# Varying a nanobody against a FeoA-like domain

The target is a bacterial ferrous iron transporter FeoA-like domain-containing protein.

Target sequence: MKTLKDCQKSQKVRVVKLHAPKELKQRLISFGIMKDTILQVMEYAPAKSTIKIKIGKMSLALRAKEAEFIEVELI

Starting nanobody, numbered sequentially along the chain: QVQLVESGGGLVQTGGSLRLSCAASGRTFSIYNMGWFRQAPGKEREFVSSIFVSNGDTFYANSVKGRFTISRDNAKNTVYLQMNSLKAEDTAVYYCAAIEARRIGGYPELSPIYWGQGTQVTVSS

A model of the two together, with the target as the first chain:
Amino acid sequence: MKTLKDCQKSQKVRVVKLHAPKELKQRLISFGIMKDTILQVMEYAPAKSTIKIKIGKMSLALRAKEAEFIEVELI
Amino acid sequence: QVQLVESGGGLVQTGGSLRLSCAASGRTFSIYNMGWFRQAPGKEREFVSSIFVSNGDTFYANSVKGRFTISRDNAKNTVYLQMNSLKAEDTAVYYCAAIEARRIGGYPELSPIYWGQGTQVTVSS
């Protein structure tokens, strides 16, 4: 299973499934992260503790432990 | 913390329209991304729509795209959900949600959701 945490800078991915607990899943969805959403990895903080992504025109910072729940496929 | 009060729910015929309102108080409205969720009997609460504080970007569940419109009025500390072409499947308790627009490294980050009490929407044929 490939997660958003496993992606490299500049990669574009499609969300396949959210494996997050209910509360975290709702927060992700409220930011537009759901099945078939296209994300682009913009950069990583040191030690990949934080992943900055782009969703359409919006940018969002995710903690690595949040990103590991987001199953993706490269596009 | 933020207090959210929904209004505008009620009974409406299939094909009809309703406008929901959510008034926010207690904290500055401008620090919250806002959204709507709904919960039908026997189902989990599901995402409907959201609108972002920083740029006004909006998101919609596929089941409501083209029929529902979210908007916000910062002067009135209020978010709205205009619901058109209503279907029986839209029957649910609708909850307003507030998500603090926290930042990490100059970017928005996920934050806990604060919920309103909910307002009932019933769509009958």

All structures and binding changes here are computational predictions, not measurements.

## 1. Phe52His, Phe59Trp, Pro112Ser

In the nanobody's CDR2, Phe52 and Phe59 both lay against the target's Phe31 and Met58, with Phe59 also reaching Gly32. Pro112 in CDR3 grazed the target's Arg27.

The variant scored level with the starting design, which remained the current lead. His52 kept Met58, Trp59 shifted toward Met34, Thr37 and Ile55, and Ser112 made no lasting contact. Both CDR2 rings left Phe31 while the nanobody's Tyr32 and Asn33 picked it up, so gains and losses may have cancelled.

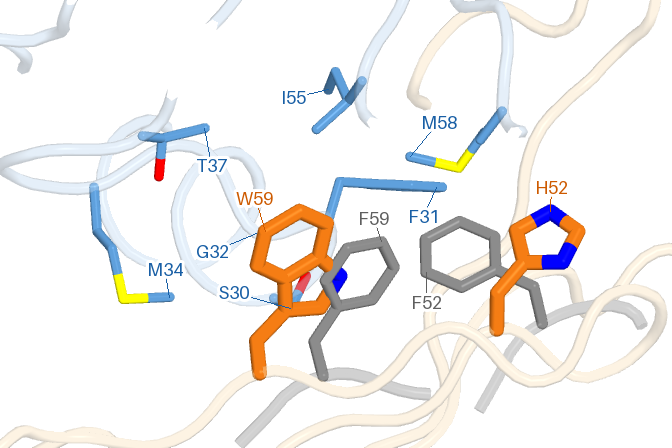
Phe59Trp and Phe52His near the target's Phe31, Met34 and Met58, with old side chains gray, new ones orange and target residues blue. Each close-up shows one of several predicted models, with close polar atoms joined by dashes; the text follows the consensus of the predictions, so the two can differ.

## 2. Ser50Arg, Asn55Asp, Ile104Gly

Ser50 in CDR2 hydrogen-bonded to the backbone of the target's Ser30. Asn55 had no regular partner, and Ile104 in CDR3 brushed the target's Thr50, Ala61 and Arg63.

This combination scored below the current lead and could not be placed reliably. Arginine may be too bulky for Ser50's spot, though it was not tested alone.

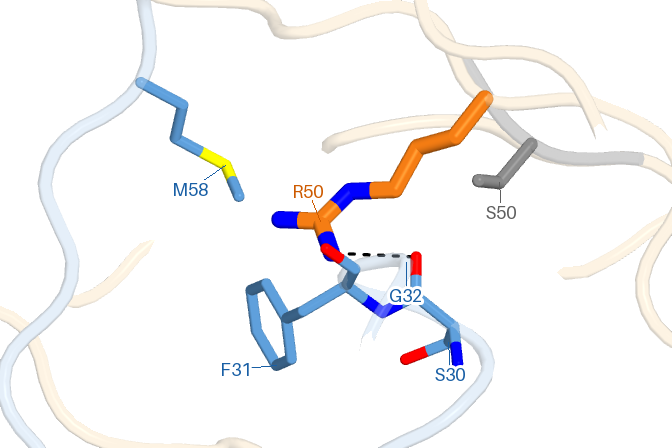
Ser50Arg beside the target's Ser30, Phe31 and Gly32.

## 3. Asn33Thr

Asn33 in CDR1 only skimmed the target's Phe31.

Threonine scored above it, making this the current lead. Thr33 and the neighboring Tyr32 both settled against Phe31, whose ring probably suits threonine's methyl group better than a polar amide.

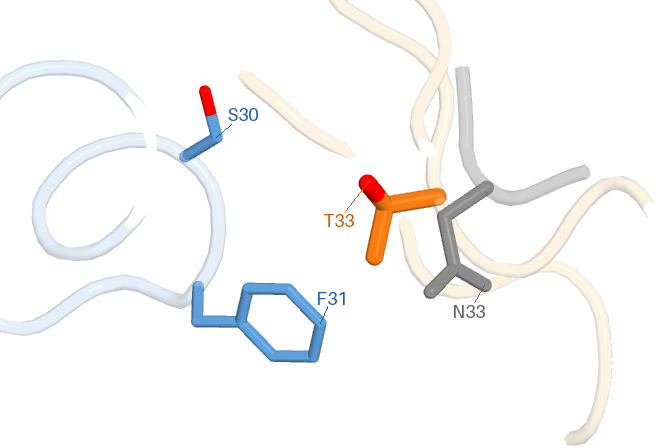
Asn33Thr with the target's Ser30 and Phe31.

## 4. Ile99Val

Ile99 in CDR3 rested on the target's Arg27, Ser30 and Phe31.

The variant scored below the current lead. Valine, one carbon shorter, retained only Phe31, suggesting that it covered this helix less well in this background.

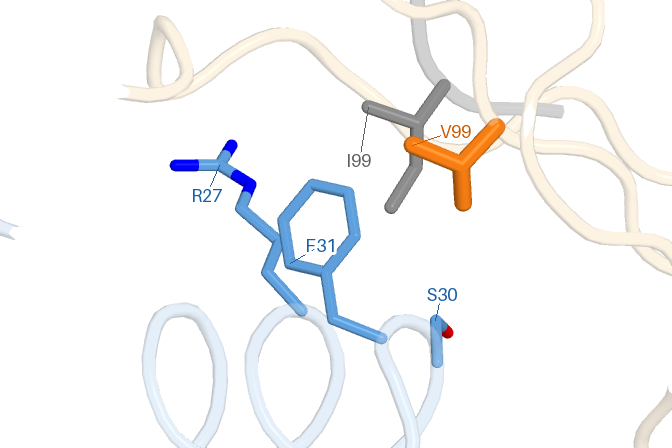
Ile99Val facing the target's Arg27, Ser30 and Phe31.

## 5. Pro108Ile, Glu109Phe

In CDR3, Pro108 touched the target's Ser59 and shared a backbone hydrogen bond with Ala61. Glu109 formed a salt bridge with the target's Arg63.

Together the replacements scored above the current lead and were carried forward. Ile108 preserved the backbone bond, and Phe109 spread across Thr50, Ala61 and Arg63. Covering that strand surface plausibly outweighed the lost salt bridge, although neither replacement was made separately.

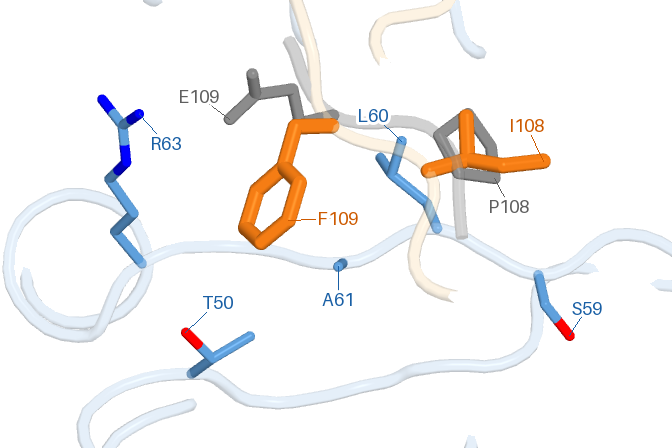
Glu109Phe and Pro108Ile by the target's Thr50, Ser59, Ala61 and Arg63.

## 6. Ile113Thr

Ile113, late in CDR3, leaned on the target's Gln26 and Arg27.

With threonine, the design scored below the current lead. Only a glancing contact with Arg27 survived, so the nonpolar stems of those target side chains seem to prefer a larger hydrophobic partner.

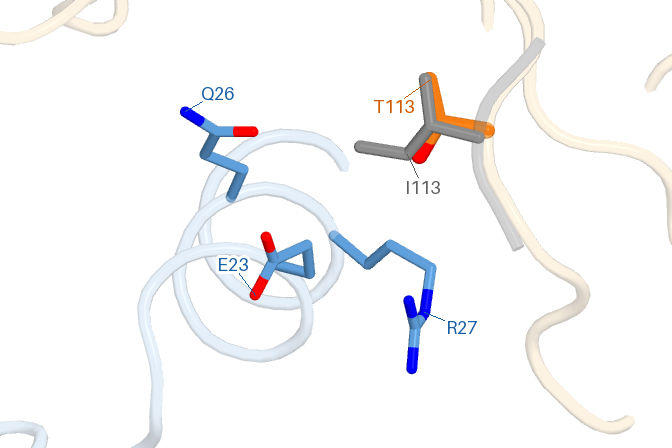
Ile113Thr near the target's Glu23, Gln26 and Arg27.

## 7. Phe109Gln

The nanobody's Phe109 covered the target's Thr50, Ala61 and Arg63.

Glutamine scored below the current lead. It just brushed Ala61 and Arg63, and the nanobody's Tyr107 lost its hydrogen bond to the target's Glu43. The ring may both cover surface and steady the loop.

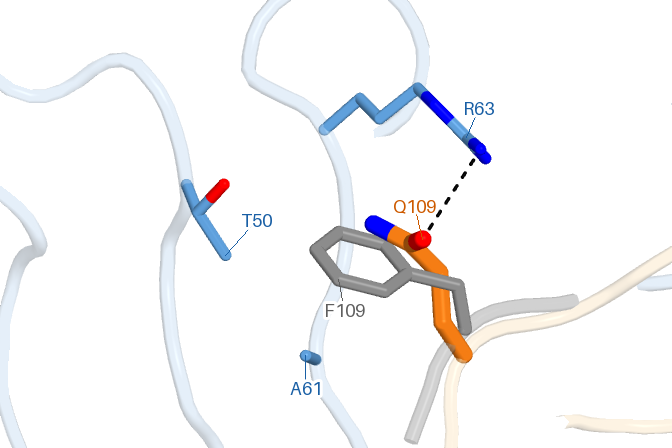
Phe109Gln with the target's Thr50, Ala61 and Arg63.

## 8. Thr33Asp, Phe109Met, Ile113Tyr

In the current lead, Thr33 touched the target's Ser30, Phe109 its Thr50, Ala61 and Arg63, and Ile113 its Gln26 and Arg27.

The variant scored far below that design, with no dependable binding arrangement. Three contact sites changed at once, so the cause cannot be assigned.

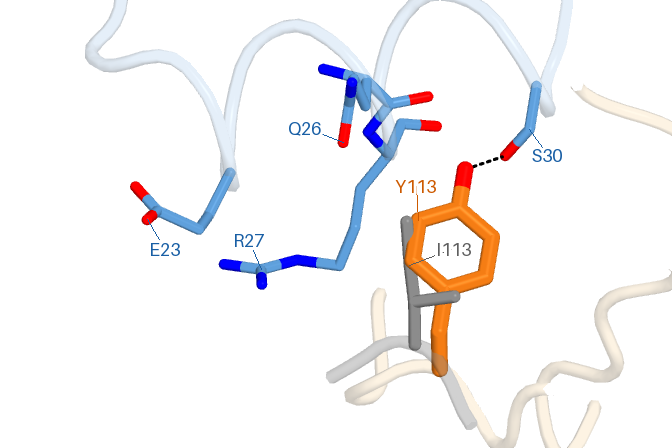
Ile113Tyr alongside the target's Glu23, Gln26, Arg27 and Ser30.

## 9. Leu110Met

Leu110 in CDR3 sat among the target's Leu28, Phe31 and Leu60, a hydrophobic patch between helix and strand.

Methionine scored far above leucine and gave the new current lead. It contacted Arg27, Phe31 and Leu60, while the nanobody's Thr33 returned to Phe31. A flexible, unbranched chain probably fitted this patch more closely.

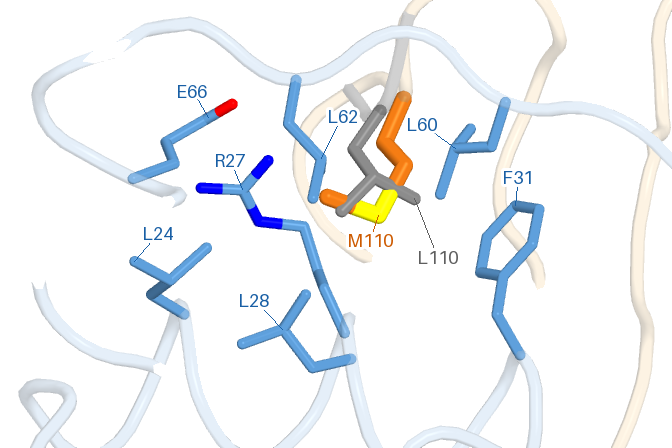
Leu110Met among the target's Arg27, Leu28, Phe31 and Leu60.

## 10. Met110Glu

The nanobody's Met110 nestled against the target's Arg27, Phe31 and Leu60.

Glutamate scored far below the current lead, and its placement was uncertain. Burying a carboxylate among hydrophobic residues is likely costly, even with an arginine nearby.

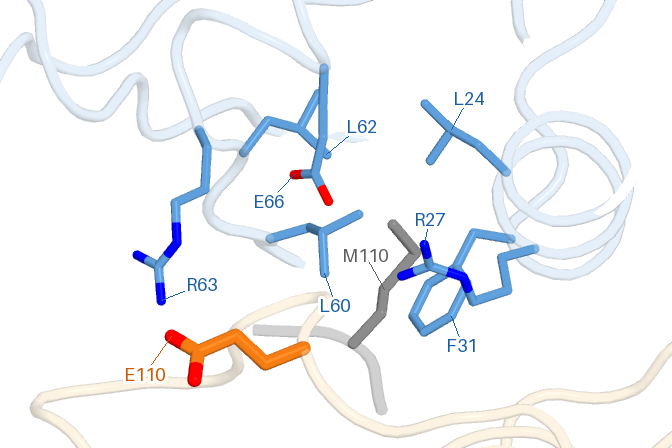
Met110Glu laid onto the earlier design's pose, near the target's Arg27, Phe31 and Leu60.

## 11. Ile108Val

The nanobody's Ile108 held the target's Ala61 through a backbone hydrogen bond.

Valine scored about the same, and isoleucine stayed. The bond persisted, consistent with the main chain doing most of the work here.

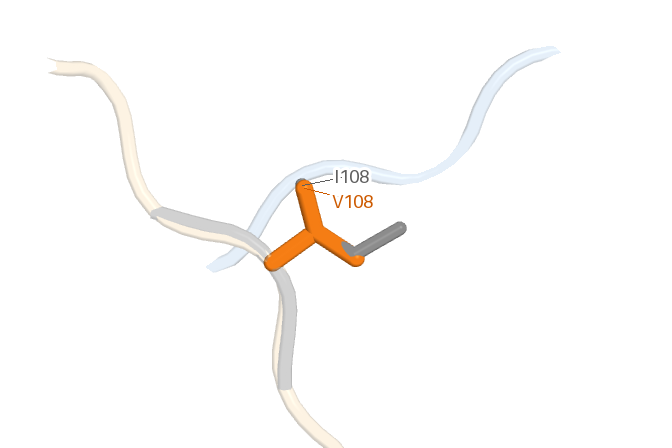
Ile108Val, with no target residue close enough to be drawn.

## 12. Phe109Gln

This replacement recurred with Met110 now present. Phe109 still spanned the target's Thr50, Ala61 and Arg63.

It again scored below the current lead. Gln109 hydrogen-bonded to Arg63 but left Thr50 and Ala61, and the nanobody's Tyr107 again lost the target's Glu43. A polar bond apparently could not substitute for the ring's coverage.

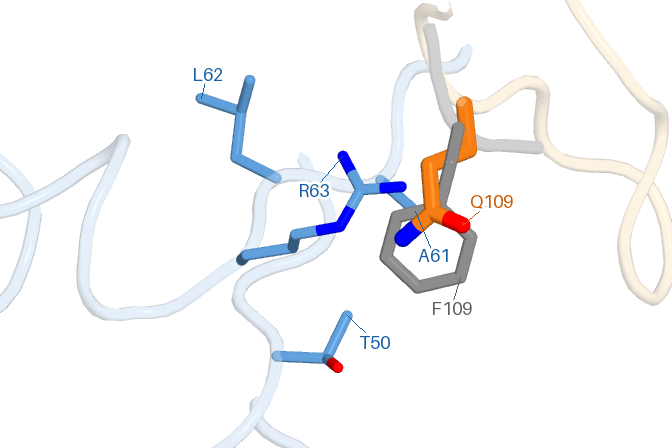
Phe109Gln by the target's Thr50, Ala61, Leu62 and Arg63.

## 13. Ile99Leu, Tyr107Phe, Ser111Lys

Within CDR3, Ile99 touched the target's Arg27 and Phe31, and Ser111 grazed Arg27. Tyr107 hydrogen-bonded to the target's Glu43 and lay across Ala45, Thr50, Lys52 and Ala61.

The trio scored far below the current lead and yielded no trustworthy complex. Phenylalanine lacks the bonding hydroxyl, and lysine brings positive charge near Arg27, but neither effect was isolated.

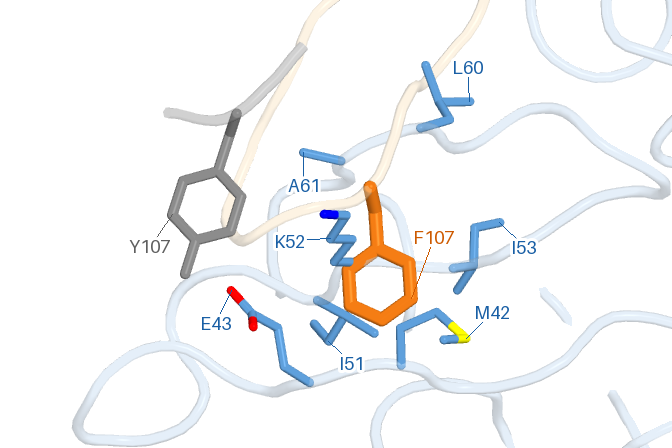
Tyr107Phe laid onto the earlier design's pose, near the target's Glu43, Lys52 and Ala61.

## 14. Pro112Lys

The nanobody's Pro112 lightly touched the target's Glu23 and Arg27.

Lysine scored above the current lead and was kept. It had no persistent partner, so local contacts do not explain the gain. Over in CDR2, Asn55 and Asp57 engaged the target's Lys57, the latter through a salt bridge, perhaps because removing proline let the nanobody settle differently.

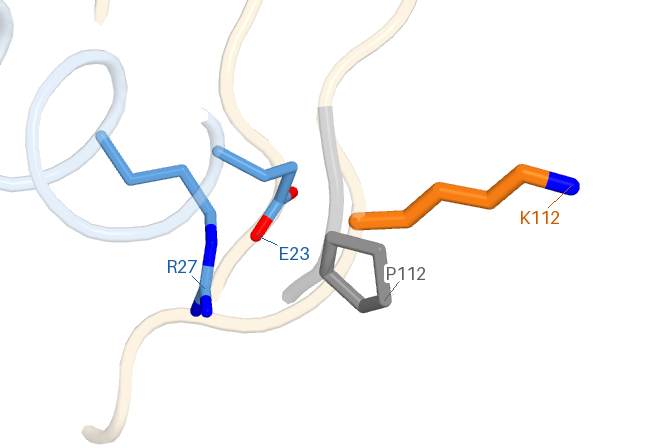
Pro112Lys near the target's Glu23 and Arg27.

## 15. Ser111Glu

The backbone of the nanobody's Ser111 hydrogen-bonded to the target's Arg27.

This variant scored on a par with the current lead and was not adopted. Glu111 kept that bond and added a salt bridge to Arg63, whose benefit may have been offset by the cost of shedding water.

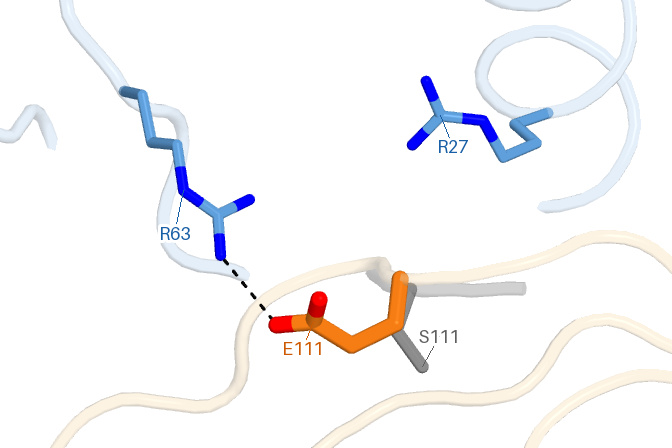
Ser111Glu with the target's Arg27 and Arg63.

## 16. Ile108Pro, Phe109Leu, Met110Leu

These CDR3 neighbors supplied, respectively, the backbone bond to the target's Ala61, cover for Thr50, Ala61 and Arg63, and contacts with Arg27, Leu28, Phe31 and Leu60.

The result scored far below the current lead. Pro108 retained the bond, but Leu109 lost Thr50, Leu110 lost Arg27 and Leu28, and CDR2's salt bridge to the target's Lys57 disappeared. Undoing Leu110Met probably contributed, given variant 9.

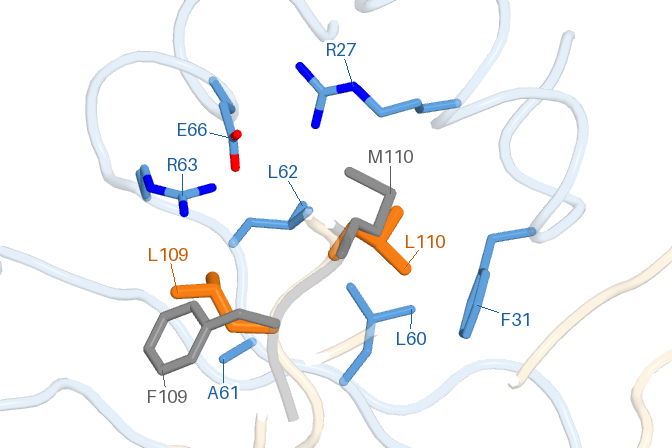
Met110Leu and Phe109Leu near the target's Phe31, Leu60, Ala61 and Arg63.

## 17. Phe52Glu, Ile99Val, Ser111Glu

The nanobody's Phe52 touched the target's Phe31 and Met58, Ile99 its Arg27, Ser30 and Phe31, and Ser111 bonded to Arg27 through the backbone.

The combination scored above the current lead and replaced it. Glu52 kept Met58, Val99 held both Arg27 and Phe31 this time, and Glu111 paired with Arg63. Added negative charge may suit this arginine- and lysine-bearing surface. However, Ile99Val alone had hurt, Ser111Glu alone had been neutral, and Phe52Glu was never isolated, so the credit belongs to the set.

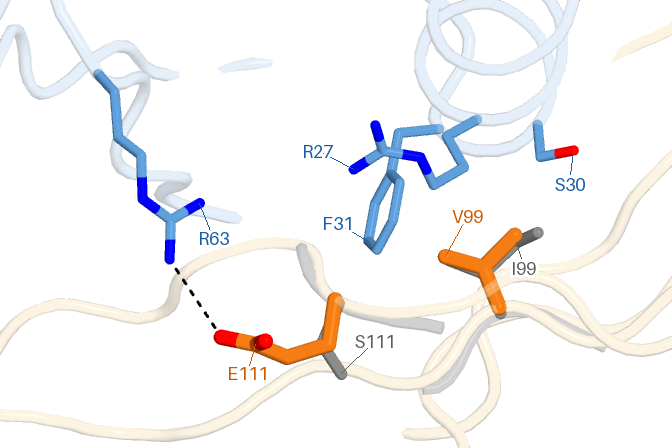
Ile99Val and Ser111Glu with the target's Arg27, Ser30, Phe31 and Arg63.

## 18. Tyr107Glu

The nanobody's Tyr107 hydrogen-bonded to the target's Glu43 and rested on Thr50, Lys52 and Ala61.

Glutamate scored about level with the current lead, so tyrosine remained. Glu107 kept only Ala61 and sat near the like-charged Glu43. The contacts do not explain why this was tolerated.

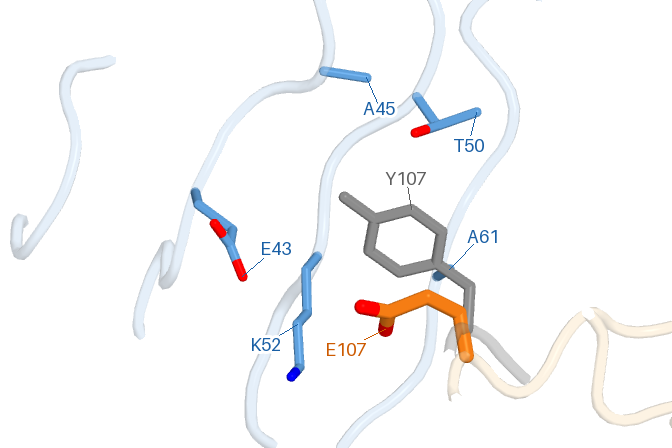
Tyr107Glu near the target's Glu43, Thr50, Lys52 and Ala61.

## 19. Phe59Thr, Val99Ala, Ile108Leu

The nanobody's Phe59 covered the target's Phe31 and Gly32, and Val99 its Arg27 and Phe31. Ile108 touched Met58 and bonded to Ala61.

These replacements scored below the current lead. Thr59 merely skimmed Met34, Ala99 lost Arg27, and Leu108 traded Met58 for Leu60. The nanobody's Ser50 also lost its bond to the target's Ser30. Shrinking two side chains around Phe31 is a plausible but unproven cause.

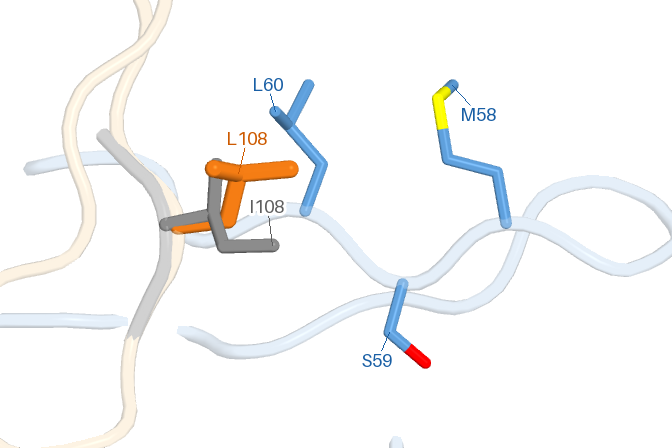
Ile108Leu beside the target's Met58, Ser59 and Leu60.

## The final design

Variant 17 was the best overall and scored far above the start, with a confidently predicted interface. It carried Asn33Thr, Phe52Glu, Ile99Val, Pro108Ile, Glu109Phe, Leu110Met, Ser111Glu and Pro112Lys.

Final sequence: QVQLVESGGGLVQTGGSLRLSCAASGRTFSIYTMGWFRQAPGKEREFVSSIEVSNGDTFYANSVKGRFTISRDNAKNTVYLQMNSLKAEDTAVYYCAAVEARRIGGYIFMEKIYWGQGTQVTVSS

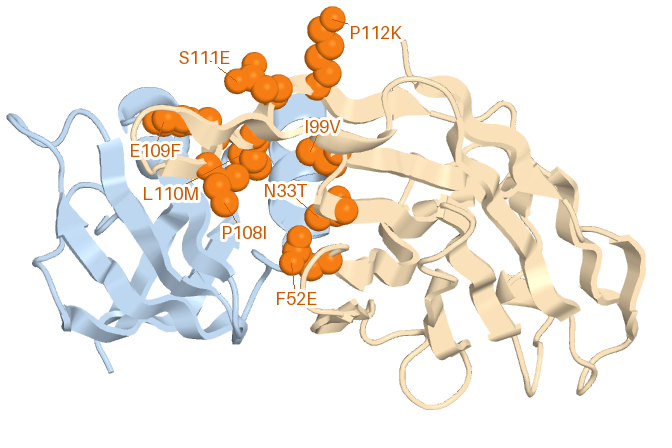
The final complex, with the target pale blue, the nanobody pale orange and side chains differing from the start as orange spheres.

## What this target wants

The predictions favor nonpolar cover around the target's Phe31. The strongest preference was methionine at nanobody position 110, reaching Arg27, Leu28 and Leu60 as well. Thr33, Tyr32, Phe59 and a branched residue at 99 completed the ring's surroundings.

Along the target's strands, they favor phenylalanine at nanobody position 109, over Thr50, Ala61 and Arg63. Position 108 kept its backbone bond to Ala61 with every side chain tried. On the target's helix, hydrophobic Ile113 suited Gln26 and Arg27.

The final model's polar links included nanobody Ser50 to target Ser30, Asp57 to Lys57 and Glu111 to Arg63, though an added salt bridge alone brought no predicted gain. Lysine was preferred to proline at 112, apparently indirectly.

The predictions argue against negative charge at 110, glutamine at 109 and a small polar residue at 113.